# Fitting a helical minibinder to an FMN reductase-like domain

The chemical problem at this site was to cover a long strip of small and aliphatic side chains while accommodating the arginines, lysines and glutamates around it. The strip runs along a helix and into a short turn near the C-terminus of the target, an NADPH-dependent FMN reductase-like domain-containing protein from Ochrophyta. All structures and binding effects described here were inferred by computation, and none was measured.

Target sequence: MMTSSLRALNRVRCMSTAAANLRDPVIGVISGSARSGSFNTTLAKAAGKMAEAKGATTMLINLGFDYALPLYSQDLEVDFPAAAVELKAKLASCDAWIIAGPEYNGFATPLLVNAITWSSRGDPPGEMYATFKGKTAAVIATSPGGLGGMRALNSYKELLMNLGTTCLPLSVAVGGAMKAFKEDGSLADSKMAGMLDGLITQLVHVARSEANREVACEILSTLKKAATAGEYGAVTAAT

Starting 69-residue minibinder: SILSLPEALARIAELKAAIRASDSEAEKSRLLIQIIEIVEAHEGFPYSQWVLFEELMTFLKQEKERAKQ

Target residues named below are all numbered above 200, and lower numbers belong to the binder. Binder helix 2 lay against target L220 through V235, while helix 3 ran from H205 to T239. A script chose the swaps and applied them to the parent sequence, meaning the best design up to that point.

## The central strip and its edges

The first design combined I33→M and F53→L, and computed binding went down. M33 kept the isoleucine's contacts with A227 and T228 and reached K224, while E37 lost its salt bridge to that lysine. F53 had covered A216, I219 and L220, but the smaller leucine missed I219. Thinner coverage of this nonpolar patch was a plausible cause, though neither swap was tried alone.

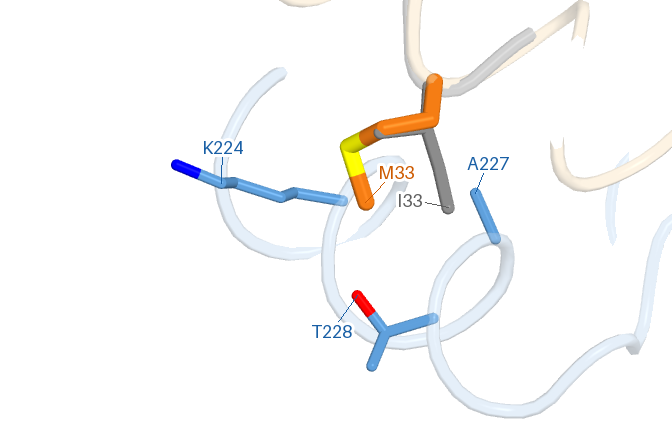
Binder I33→M beside target K224, A227 and T228, with the old side chain in gray, the new one in orange and target residues in blue. In every panel, a dashed line is a polar contact in that particular model; the description keeps to bonds found in a majority of the models.

Pairing P46→A with K64→E left predicted affinity about level. Proline's backbone had hydrogen-bonded to S209, whereas alanine only grazed S209 and E210. E64 stayed against T236 but gave up the lysine's packing and hydrogen bond with A237. The parent sequence was retained.

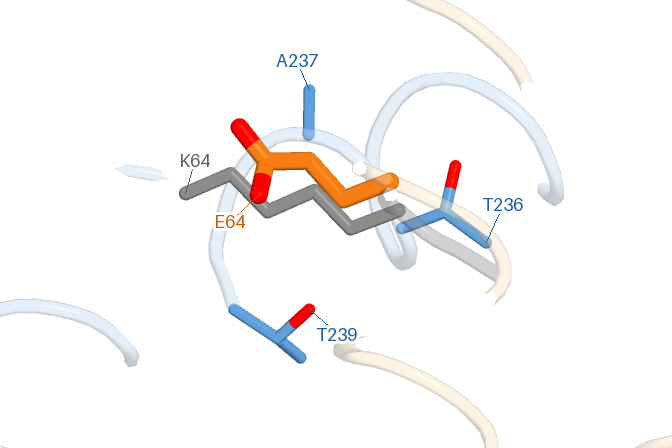
Binder K64→E near target T236, A237 and T239.

With E25→D, the rank hardly moved. The shorter acid lost the hydrogen bond to the G233 backbone and rested against Y232 instead, apparently an even trade.

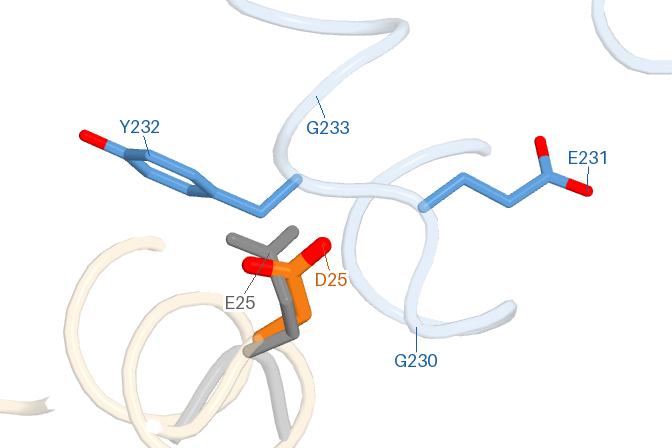
Binder E25→D at target G230, E231, Y232 and G233.

A design carrying I38→V and F53→V ranked lower. Position 38 had no lasting target contact with either residue. V53 still reached A216, I219 and L220, but valine offers much less surface than a phenyl ring and probably covered them less well. Elsewhere, S29 left A227 and G230, W50 left H205, and E25 sat near the like charge of E231, so the cause remained uncertain.

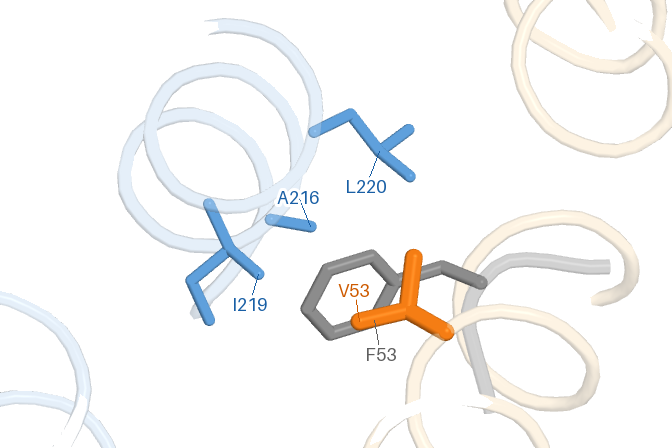
Binder F53→V over target A216, I219 and L220.

## Helix 3 along target H205 to L220

V51→N made no appreciable difference to computed binding. Valine had packed against H205, and the asparagine amide hydrogen-bonded to it instead. Histidine can accept either kind of partner.

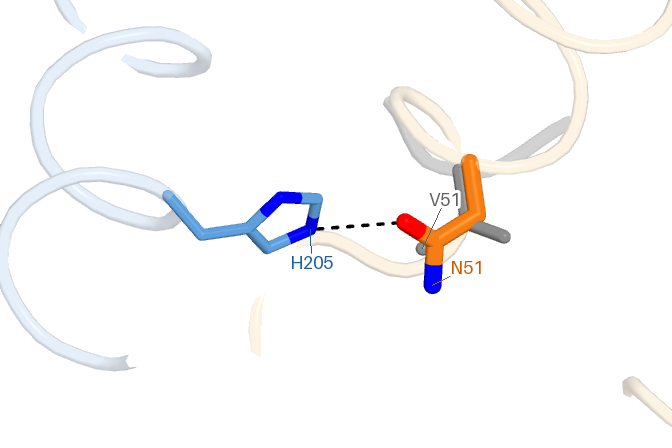
Binder V51→N next to target H205.

V51→Y also ranked alongside the parent sequence. Tyrosine kept the packing against H205 and added a hydrogen bond through its backbone. Position 51 seemed tolerant of both size and polarity, and valine stayed.

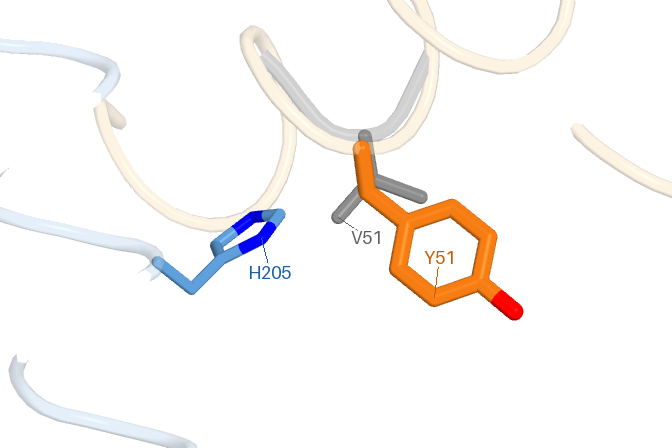
Binder V51→Y next to target H205.

The next design joined G44→D with Q49→F, and predicted affinity was higher. Loop position 44 made no stable target contact before or after. Q49 had made none either, but phenylalanine lay against R213, A216 and L220, where a ring could cover both nonpolar residues and the hydrocarbon stem of the arginine. I36 and E40 also gained contact with L220, and E43 with C217. The contacts pointed to F49, although this pair could not separate the two effects. Both swaps entered the parent sequence.

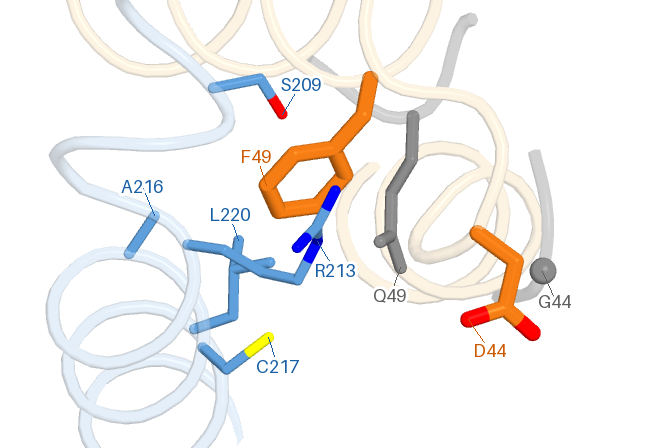
Binder Q49→F and G44→D, with target S209, R213, A216, C217 and L220.

## Helix 2 and the neighbouring helices

E25→Q together with E37→P left computed binding essentially unchanged. Glutamate 25 had bonded to the backbones of Y232 and G233, and glutamine kept the G233 bond while packing against Y232. P37 lost the packing and salt bridge with K224. That bridge seemed dispensable, perhaps because E40 still paired with the lysine.

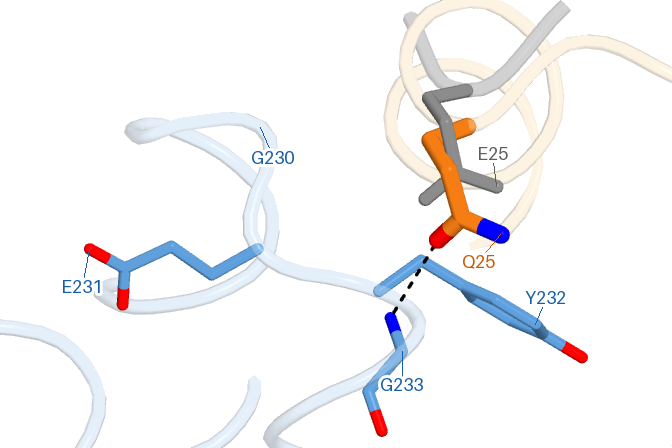
Binder E25→Q by target G230, E231, Y232 and G233.

Under F53→N and L56→I, predicted affinity was far lower. Asparagine only brushed A216 and L220 and no longer reached I219, while I56 lost the leucine's marginal contact with L220 and L223. I36 and E40 also came off L220. A small polar amide is a poor cover for a hydrophobic patch, which made position 53 the likelier cause, though I56 may have contributed.

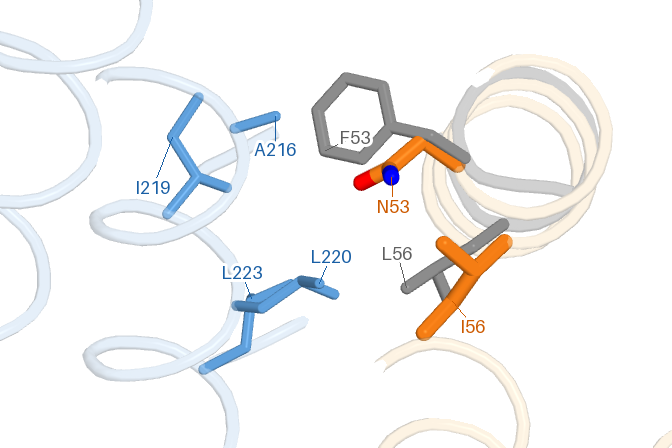
Binder F53→N and L56→I facing target A216, I219, L220 and L223.

On its own, E25→Q ranked about the same as the parent sequence. The neutral amide held the hydrogen bond to G233 and dropped the one to Y232, suggesting that this position did not need a negative charge.

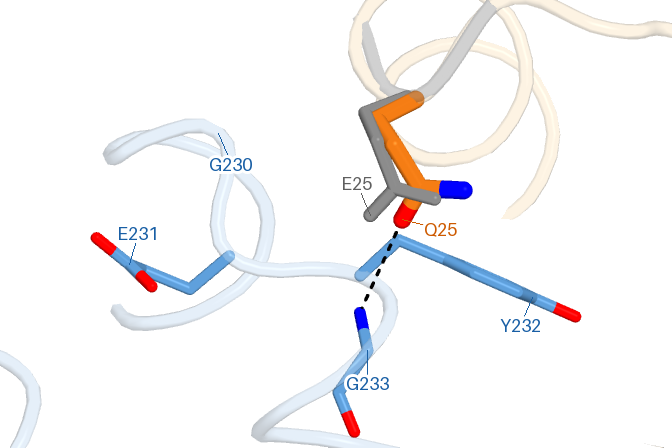
Binder E25→Q with target G230, E231, Y232 and G233.

Combining I33→V and E40→Q produced no clear shift in predicted affinity. Valine kept A227 but fell short of T228. Glutamine stayed against L220 and gave up the salt bridge to K224, leaving E37 as the lysine's charged partner. New contacts from L32 to A227 and from L60 to V235 may have offset these losses.

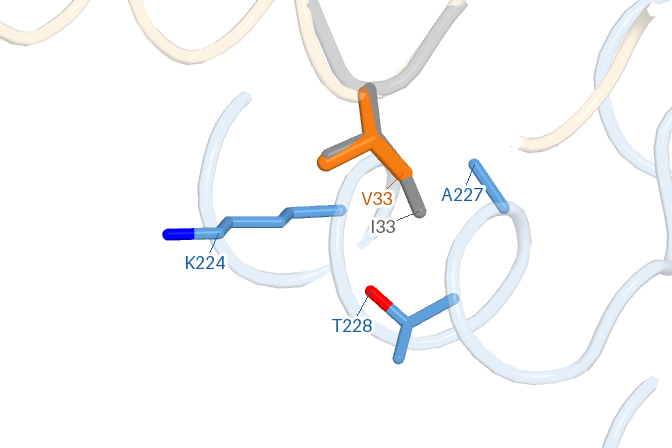
Binder I33→V near target K224, A227 and T228.

Computed binding also held steady with R20→Q. Neither side chain at this helix 1 position engaged the target. The parent sequence still differed from the start only at positions 44 and 49.

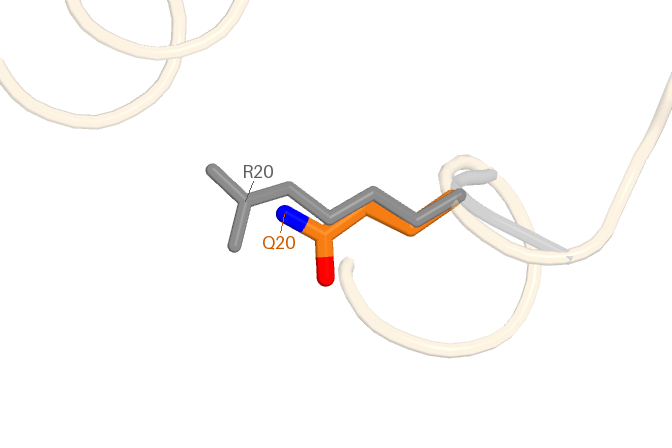
Binder R20→Q, with no target residue near enough to be drawn.

## The start of helix 3, opposite target S209

P46→L ranked higher and became the parent sequence. Proline had touched V206 and made a backbone hydrogen bond to S209. Leucine kept both and extended its packing to S209 and R213, while W50 gained a backbone hydrogen bond to S209. Since alanine had brought no gain in an earlier pair, the benefit probably came from leucine's fit rather than from simply removing proline.

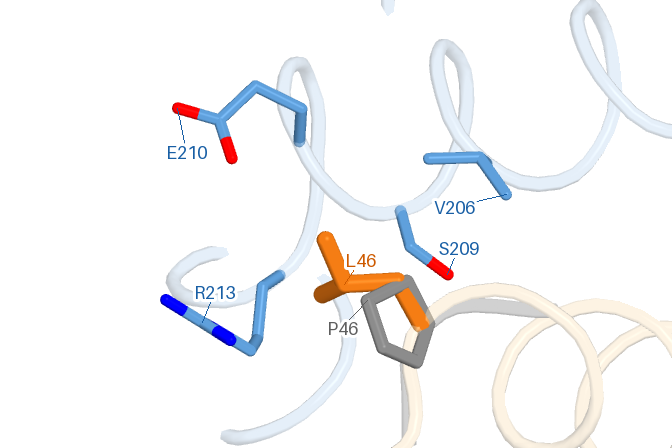
Binder P46→L among target V206, S209, E210 and R213.

Computed binding went down with L46→I. The isomer kept the backbone bond to S209, but packed against S209 and E210 and lost V206 and R213. The W50 bond to S209 and the E43 contact with R213 also disappeared. Isoleucine branches closer to the backbone, so shape appeared to matter beyond hydrophobicity.

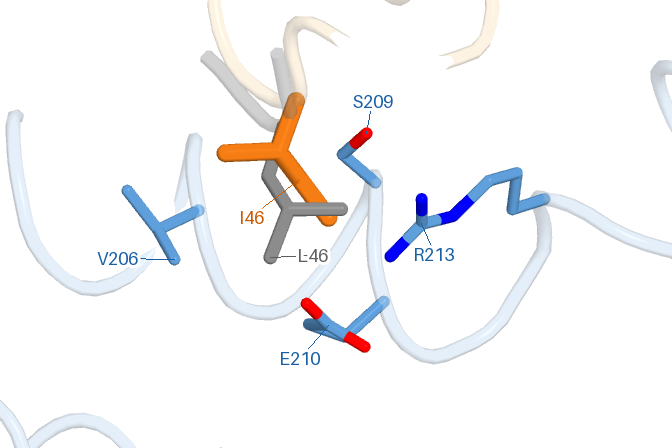
Binder L46→I among target V206, S209, E210 and R213.

For L46→F, predicted affinity was much lower. The ring reached V206, E210 and R213 and the backbone bond persisted, but packing against S209 was lost. W50 lost its H205 contact and its bond to S209, and E43 left R213. The rigid ring may have been too bulky to let its neighbours settle.

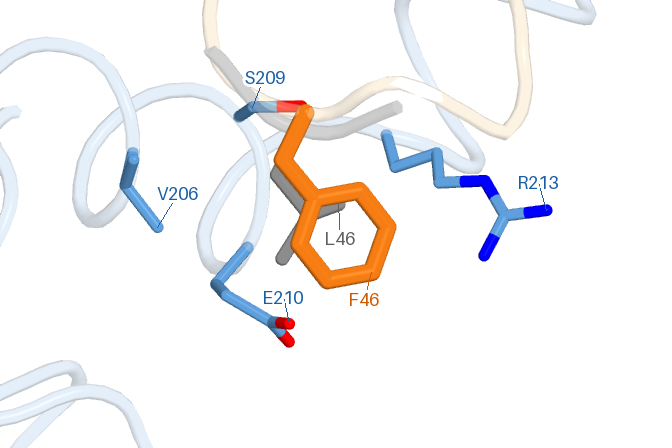
Binder L46→F among target V206, S209, E210 and R213.

A design with L46→M and L60→S ranked far lower. Methionine lay against S209, N212, R213 and A216, without V206 or the backbone bond to S209. At the other end of the helix, L60 had packed against L223, V235 and T239, whereas serine offered only a hydrogen bond to the T236 backbone. L32 also came off V235. Either the displaced contacts at 46 or the lost nonpolar bulk at 60 could have been responsible.

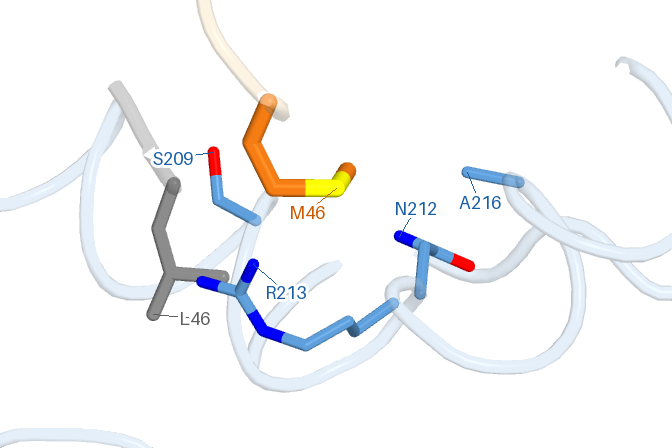
Binder L46→M with target S209, N212, R213 and A216, the old binder laid onto the new pose.

## Around target L220

F49→Q restored the starting residue, and computed binding went down sharply. Glutamine held none of the ring's contacts with R213, A216 and L220. I36 and E40 lost L220, and E43 lost R213. Because D44 and L46 remained, this design isolated the contribution of F49, which appeared both to cover the target and to help seat neighbouring residues.

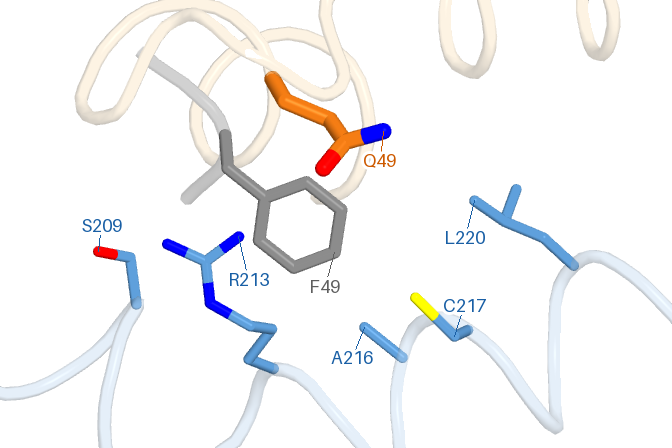
Binder F49→Q opposite target S209, R213, A216, C217 and L220.

With I36→Y and Y47→L, predicted affinity was far lower. Tyrosine 36 retained L223 and K224 but lost L220, as did E40. Leucine 47 kept Q202 and exchanged H205 for V206. A bulky polar ring may have fitted the central strip poorly, but the loss of the aromatic contact with H205 could also have mattered.

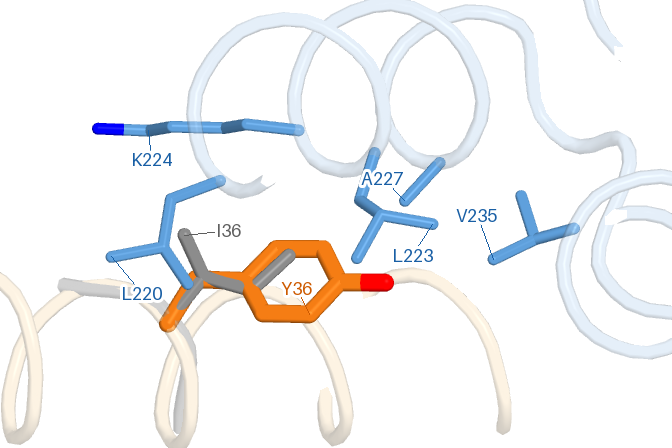
Binder I36→Y beside target L220, L223, K224, A227 and V235.

## The interface as a whole

The best design carried G44→D, P46→L and Q49→F. It ranked far higher than the start, and its interface was predicted with confidence.

Final sequence: SILSLPEALARIAELKAAIRASDSEAEKSRLLIQIIEIVEAHEDFLYSFWVLFEELMTFLKQEKERAKQ

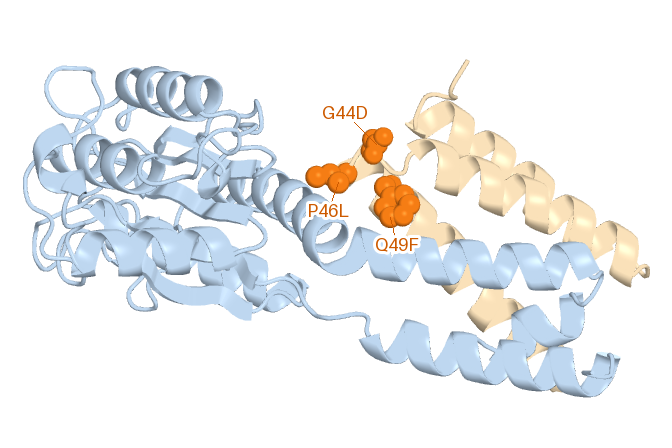
The final complex, with the target in pale blue, the binder in pale orange and side chains that differ from the start as orange spheres.

The predictions favored continuous, closely fitted nonpolar coverage from target V206 to V235. The strongest evidence was for phenylalanine at binder position 49, over R213, A216 and L220, and leucine at 46, against V206, S209 and R213. Glutamine at 49 and isoleucine or phenylalanine at 46 each lowered predicted affinity.

They also favored keeping F53 over A216, I219 and L220, I36 against L220 and L223, L60 against L223 and V235, and Y47 by H205, although these were only changed in pairs. Designs with smaller or polar residues at 53, serine at 60, or tyrosine at 36 with leucine at 47 all ranked lower. W50 lay along H205 to N212 and several binder residues surrounded Y232, but most of those positions went untested, and D44 had no demonstrated role.

The polar edges were more forgiving. Positions 20, 25 and 51 accepted the substitutions tried, and designs lacking one or the other salt bridge to K224 held their rank. In the predictions, this target chiefly wanted well-shaped hydrophobic side chains around S209, R213, A216 and L220, without gaps, polar replacements or excess bulk.